Student: The starting design is a nanobody against a bacterial EthD domain-containing protein. How does it sit?

Target: MAKSLLIALTSPASANSVEDFTTWYEETHIPEIRAVIPSVTEVSRYVLASVGNAGNDLPRFLAVYEIDDADPTAAEAALGAAMGAGQLTMTAALDGTVNPPVLQFFRGI

Starting nanobody: QVQLQESGGGLVQAGGSLRLSCAASGRSISSFAMGWFRQAPGKEREFVAAVFGNGGFTYNADSVKGRFTISRDNAKNTVSLQMNSLKPEDTAVYYCAAFIKDKDTRKWRNYWGQGTQVTVSS

Computed backbone of the complex, before any changes:
């Protein structure tokens, strides 16, 4: 069981962007997050299993970053600093408006 | 599958320099994060430096900023750590790490080398 987690909920900008979004996420974004947060030990990806979700046509993806530190405060600060400095590669395939990213850090209990 | 082999460790006097190298085989290093960690006796493994991205983004631990430089050579499939102004507290086993998606489990995980000893005498 990981000591803490970063949970990232994100969506592609459109149904047509799913392939570009996935390529960017797996080949660029996850490695950059790992470099910024070196205490990340594993990452897993999931897609929302919403059969018959009437309110949303866009897929929703979850990334779970396992962190080998019981206090994620340093990881949260490092991620915030990297984002504020423009150090993370972004993509037009990421939705920032309709289903914006949700990023949350959790401690193990 | 990736295999990592560190080299370049040794004994050096304080204020001296060493260059560590990590040769990767099995996979190209251009597509994943690479880094150096170290573990001193009786201490937890700690982060030293990381490199990734098309632009060669690097991140250094505060304790080594200005003294250590991580770099990669995609053509040779190697990552290096230039260590300058070495101090006795830099004494540790240094480990190369690669963060890679395992296609069988579909998880990204660390793959570790065996380590190389760096000893800095006062």
């Amino acid at each position: 069981m990981a000591k803490s987690l970063l949970i990232a909920l994100t969506s592609p900008a459109s149904a047509n962007s799913v392939e570009d979004f996935t390529t960017w996420y797996e080949e660029t974004h996850i490695p950059e997050i790992r470099a910024v947060i070196p205490s990340v030990t594993e990452v897993s990806r999931y897609v929302l299993a919403s059969v018959g979700n009437a309110g949303n046509d866009l897929p929703r993806f979850l990334a779970v970053y396992e962190i080998d530190d019981a206090d994620p405060t340093a990881a949260e600060a490092a991620l915030g600093a990297a984002m504020g400095a423009g150090q993370l590669t972004m993509t037009a395939a990421l939705d920032g408006t309709v289903n914006p990213p949700v990023l949350q850090f959790f401690r193990g209990i | 599958q990736v295999q990592l082999q560190e080299s370049g460790g040794g004994l050096v006097q304080a204020g001296g320099s060493l260059r560590l190298s990590c040769a990767a085989s099995g996979r190209s290093i251009s597509s994943f994060a690479m880094g150096w960690f170290r573990q001193a006796p009786g201490k937890e493994r700690e982060f030293v430096a990381a490199v990734f991205g098309n632009g060669g983004f690097t991140y250094n631990a505060d304790s080594v900023k200005g003294r250590f430089t991580i770099s990669r050579d995609n053509a040779k499939n190697t990552v290096s750590l230039q260590m300058n102004s070495l101090k006795p507290e830099d004494t540790a086993v240094y480990y190369c790490a690669a963060f890679i998606k395992d296609k069988d489990t579909r998880k990204w995980r660390n793959y570790w080398g065996q380590g190389t000893q760096v000893t800095v005498s006062s």

Tutor: Numbering sequentially along each chain, its CDR2 and framework cover the target's helical stretch around P31 and A35 and the loop at P38. CDR3 reaches the target's strand around V43 and pairs positive charges with target E26 and E42. Every structure and binding change here is computed, with none confirmed by measurement.

Student: True or false: K101Y strengthens binding.

Tutor: False; predicted binding gets much weaker. K101 in CDR3 forms a salt bridge with target E26, and the candidate has no reliable pose. Tyrosine is uncharged, so losing that pairing is a likely cause.

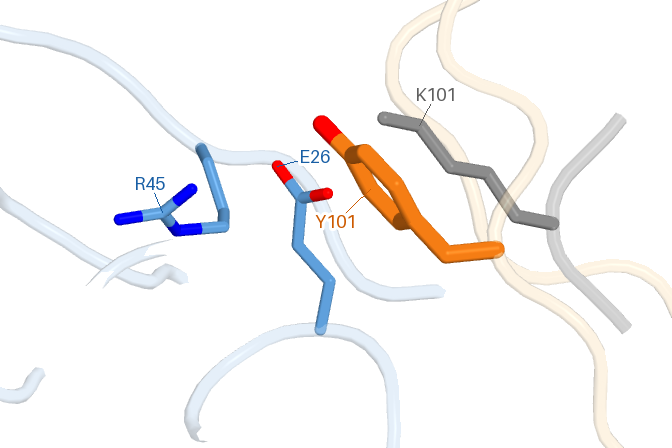
K101Y near target E26 and R45, with the old side chain gray, the new one orange and target residues blue. These views use one predicted model apiece and draw its polar contacts as dashes; the text counts only contacts that most of the models share.

Student: Should A50T/R109E go into affinity maturation?

Tutor: No; it seems to undermine predicted binding badly, leaving the placement uncertain. A50 in CDR2 rests against target A35, and R109 in CDR3 pairs with target E42. Threonine may crowd the first contact and glutamate may repel E42, but their effects can't be separated.

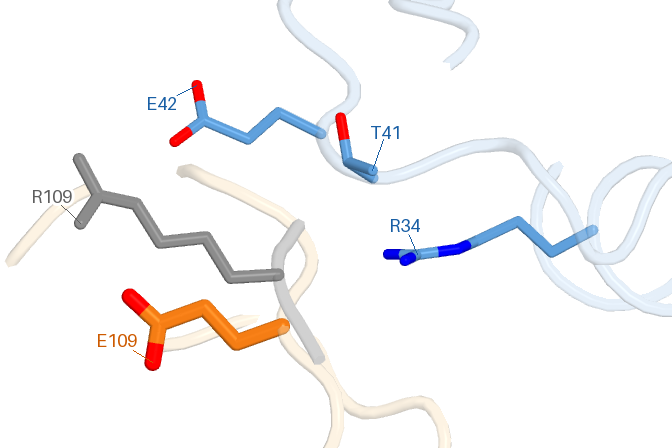
R109E with target R34, T41 and E42.

Student: How's binding affected by F99Y/K107L?

Tutor: Very negatively, in the prediction. In CDR3, F99 lies against target R34 and V40 through V43, while K107 pairs with target E42. The mutations add a hydroxyl and remove a charge, and either could explain why no convincing complex emerges.

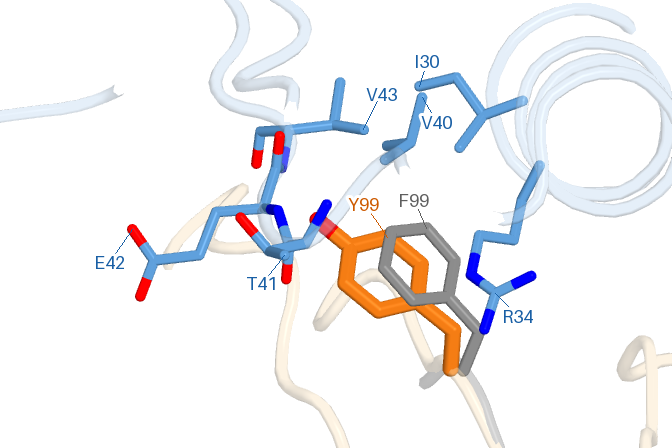
F99Y laid onto the earlier design's pose, with target R34, E42 and V43.

Student: What does F57R/F99M/W108I do to affinity?

Tutor: It sharply reduces predicted affinity, and the pose becomes doubtful. F57 in CDR2 touches target E32 and Q87. W108 in CDR3 covers target E26, I30, V43 and R45, and its backbone hydrogen-bonds to that of V43. Removing these rings along with F99's probably sacrifices too much packing.

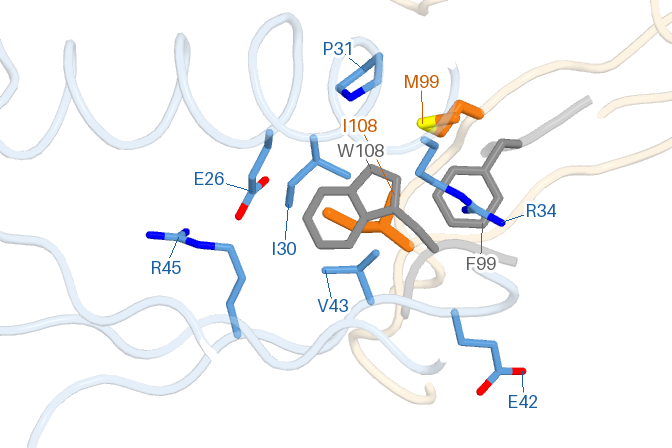
W108I and F99M with target I30, R34, V43 and R45.

Student: Evaluate the effect of A33W/F52I/F99T on affinity.

Tutor: Computed affinity decreases steeply, with no dependable pose. A33 in CDR1 touches target P31, and F52 in CDR2 covers target T28, P31 and E32. One side chain grows greatly while the others shrink, so no single mutation can be blamed.

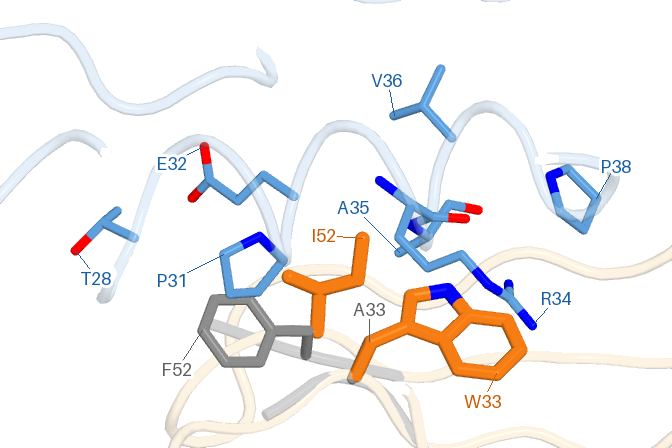
F52I and A33W laid onto the earlier design's pose, with target T28, P31 and E32.

Student: True or false: F99Q/R109Y strengthens binding.

Tutor: False; modelled binding is far weaker, and the nanobody's position is unresolved. Glutamine puts a polar amide where F99 meets the target's valines, and tyrosine gives up R109's salt bridge to target E42. Both may cost something.

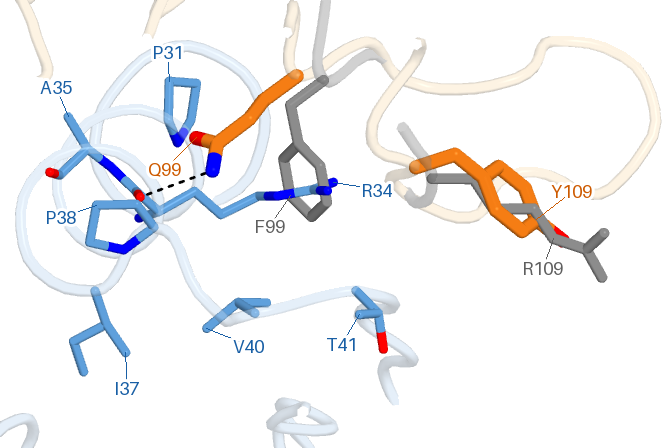
F99Q and R109Y with target R34, P38, V40 and T41.

Student: Should F52S/R109F go forward?

Tutor: No; predicted binding falls a long way. Serine offers little to cover target P31, and phenylalanine cannot replace arginine's charge beside target E42. Without a trustworthy pose, those explanations remain inferences.

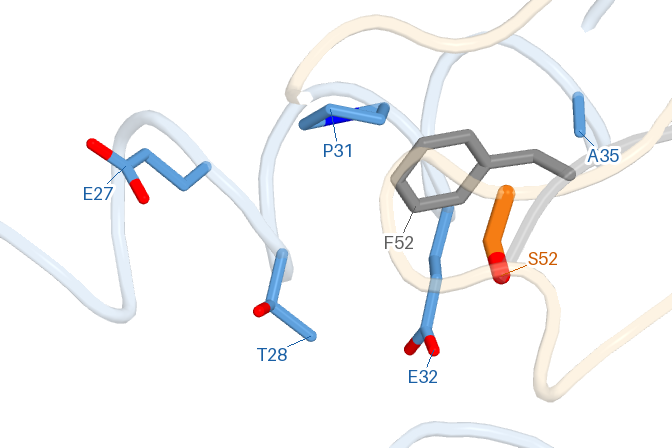
F52S with target T28, P31 and E32.

Student: How's binding affected by F99Y alone?

Tutor: Very negatively, as computed. A single added hydroxyl is enough to leave no credible pose. F99's site between target R34 and V43 may lack room for it, or a hydrogen-bond partner. This mutation could account for the F99Y/K107L result, so K107's importance stays open.

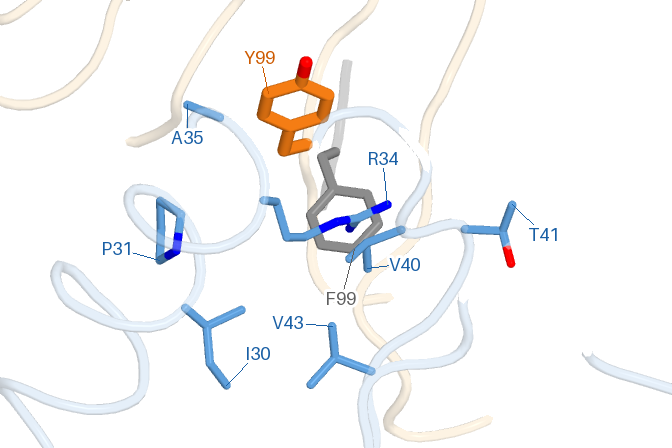
F99Y with target I30, R34, V40 and V43.

Student: What does A33R do to affinity?

Tutor: It greatly reduces expected affinity, and no firm placement is found. Although the target has glutamates nearby, the binder's alanine sits right against target P31, where a long, charged side chain probably fits poorly.

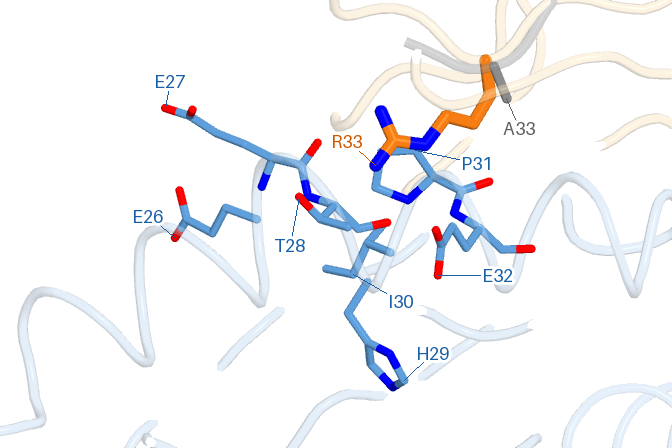
A33R laid onto the earlier design's pose, with target E27, P31 and E32.

Student: Evaluate the effect of A33G/N54R/F57N.

Tutor: Predicted affinity increases, and this candidate becomes the baseline. In CDR2, N54 has no lasting contact, whereas R54 forms a salt bridge with target E27. N57 trades phenylalanine's packing on target E32 and Q87 for a hydrogen bond to target T89. G33 lets go of target P31 and A50 of target A35, while the binder's Y59 gains target Q87. The new polar contacts plausibly help, but the mutations share the credit.

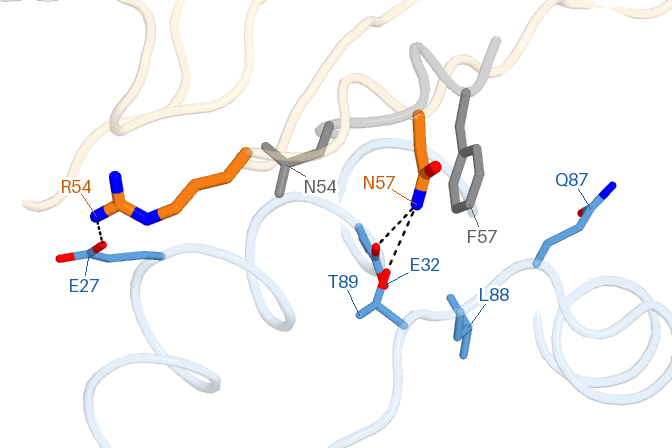
F57N and N54R with target E27, E32, Q87 and T89.

Student: True or false: F52I strengthens binding.

Tutor: True; predicted binding improves greatly, making this the baseline. Isoleucine touches target P31 and E32 just as phenylalanine does. Elsewhere, the binder's K107 gains a salt bridge with target E66, while R109 loses contact with target E42 and N110 its hydrogen bond to target R34. A compact, branched side chain may fit the helix better, though the contacts don't explain so large a gain.

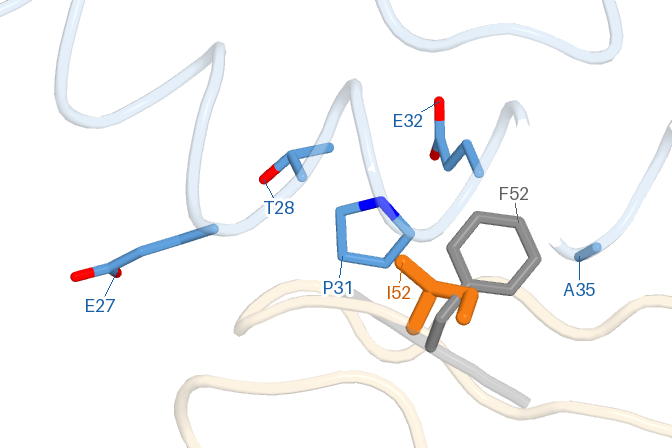
F52I with target T28, P31 and E32.

Student: But F52I also appears in a candidate predicted to do poorly. With it in place, should R106Y/W108M go into affinity maturation?

Tutor: No; it seems to undermine modelled binding severely, leaving no settled pose. R106 in CDR3 only grazes target V43, whereas W108 spreads from target I30 to R45. Losing the broad ring is the likelier cause. Still, as your F52I example suggests, companions or background can mask what a mutation does.

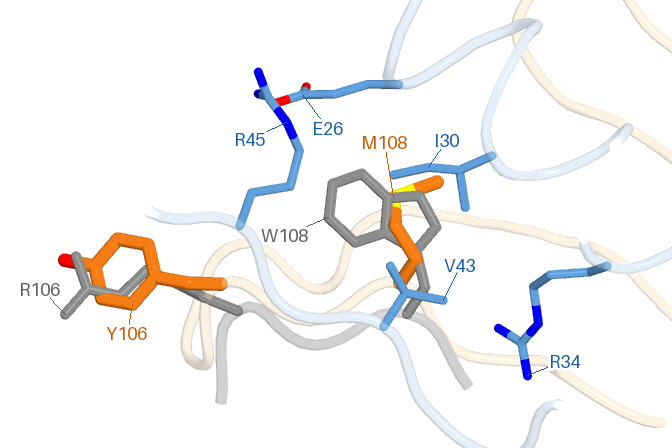
W108M and R106Y with target E26, I30, V43 and R45.

Student: How's binding affected by G33M/Y59G?

Tutor: Very negatively, by prediction. Y59 in CDR2 covers target E32, A35, V36 and Q87, hydrogen-bonding to E32 and the Q87 backbone. Glycine keeps none of that. M33 reaches target R34 and A35, where G33 only brushes P31, but amid other shifts the binder's F37 loses target R34 and N57 its bond to target E32. The missing ring probably outweighs methionine's new contacts.

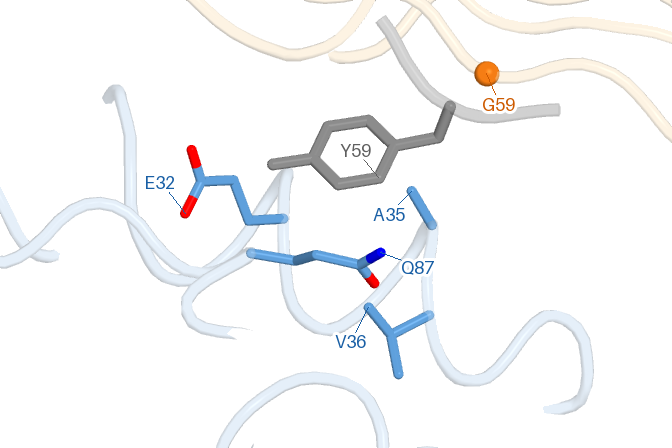
Y59G with target E32, A35, V36 and Q87.

Student: What does R54H/W108V do to affinity?

Tutor: It reduces computed affinity drastically, and the arrangement becomes uncertain. Mostly neutral histidine is a poor substitute in R54's salt bridge to target E27, and valine is probably too small to span W108's patch around target I30 and V43.

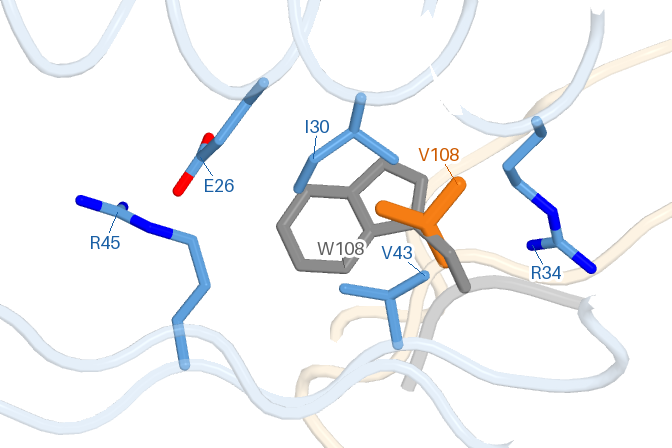
W108V with target E26, I30, V43 and R45.

Student: Evaluate the effect of M34A/Y59F.

Tutor: Expected affinity increases, so this is the new baseline. The binder's position 34, in CDR1, makes no steady contact with either side chain. F59 drops tyrosine's hydrogen bonds but keeps its packing on target E32, A35, V36 and Q87, suggesting the ring is what matters. The binder's N57 now bonds to the target's Q87 backbone, F37 gains target P38, and N110 regains target R34, while K107 leaves target E66. An indirect contribution from M34A remains possible.

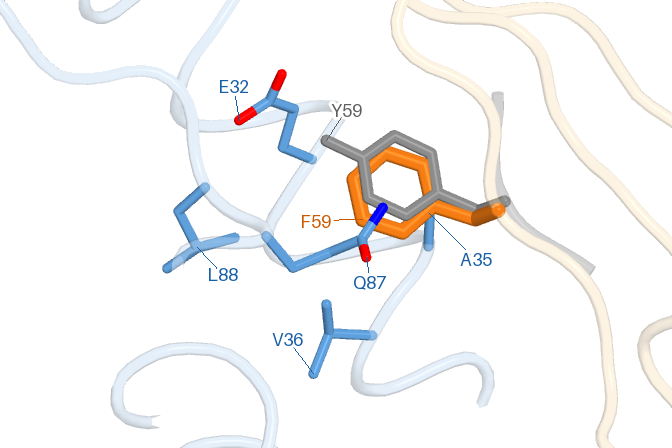
Y59F with target E32, A35, V36 and Q87.

Student: True or false: S31R/K101H/N110Y strengthens binding.

Tutor: False; predicted binding is much weaker, without a reliable pose. S31 in CDR1 only skims target E27. In CDR3, histidine probably forfeits K101's salt bridge with target E26, echoing K101Y, and bulky tyrosine may disrupt N110's hydrogen bond to target R34.

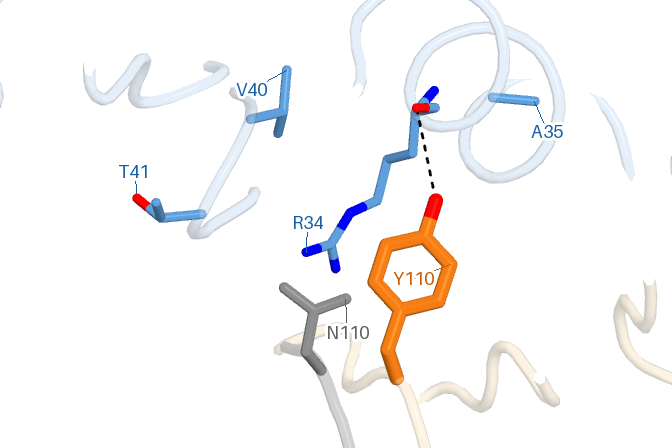
N110Y with target R34, V40 and T41.

Student: Should F99S/R106N go forward?

Tutor: No; modelled binding suffers heavily. S99 touches and hydrogen-bonds to target R34 but loses phenylalanine's contacts with target I30 and V43, and the binder's F37 also loses R34. N106, like the arginine, only grazes the target's strand. K107 and R109 pick up target E66 and E42 respectively, yet those gains apparently cannot replace the hydrophobic packing.

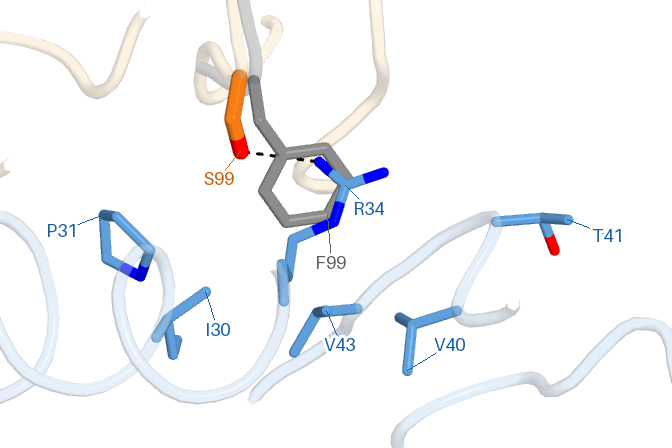
F99S with target I30, R34 and V43.

Student: How's binding affected by F99Y/N110M?

Tutor: Very negatively, in the computation, with no convincing complex. Methionine cannot reproduce N110's hydrogen bond to target R34, but the hydroxyl added near target I30 and V43 may be cause enough, given F99Y's result alone.

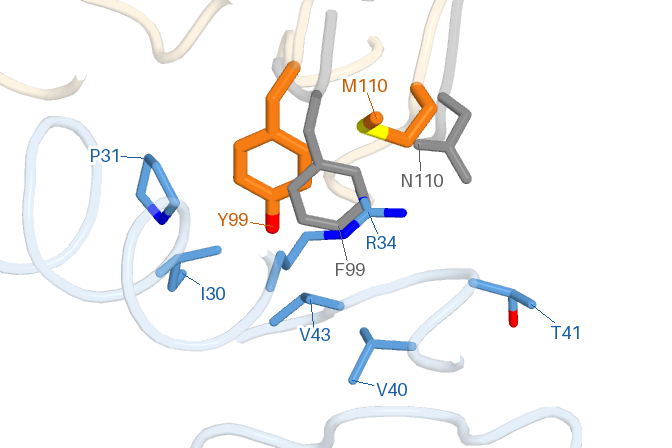
F99Y and N110M with target I30, R34 and V43.

Student: Which design is best overall?

Tutor: The one carrying A33G/M34A/F52I/N54R/F57N/Y59F. It has a confidently modelled interface and is predicted to bind far better than the start.

Final nanobody: QVQLQESGGGLVQAGGSLRLSCAASGRSISSFGAGWFRQAPGKEREFVAAVIGRGGNTFNADSVKGRFTISRDNAKNTVSLQMNSLKPEDTAVYYCAAFIKDKDTRKWRNYWGQGTQVTVSS

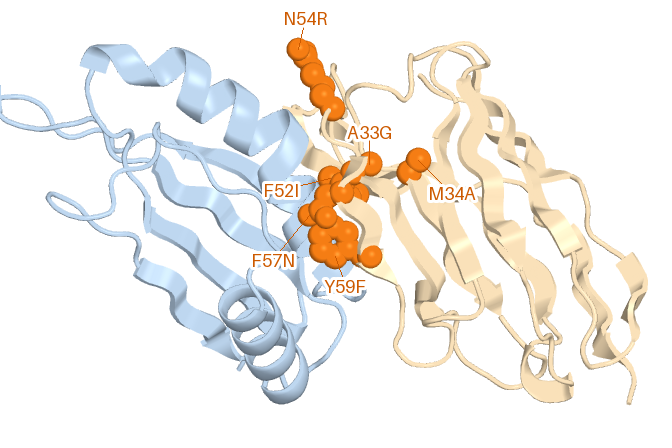
The whole final complex, with the target pale blue, the binder pale orange and side chains that differ from the start as orange spheres.

Student: So what does this target want from a binder?

Tutor: The predictions favor hydrophobic packing flanked by positive charges. In CDR3, they favor F99 against target I30, R34 and V43, with W108 alongside, pairing its backbone with V43. Along the target's helix, they favor a branched hydrophobic I52 on P31 and an aromatic ring at binder position 59 over A35 and V36, while framework F37 and F47 cover target P38.

Around the edges, the favored design pairs R54, K101 and K107 with target E27, E26 and E42 respectively. Its N57 hydrogen-bonds to target E32 and Q87, and N110 to target R34.

The predictions argue against uncharged or polar substitutes for K101 and F99 respectively, even tyrosine, and for keeping binder position 33 small. They also discourage shrinking W108 or removing the ring at 59, though that evidence comes only from combined mutations.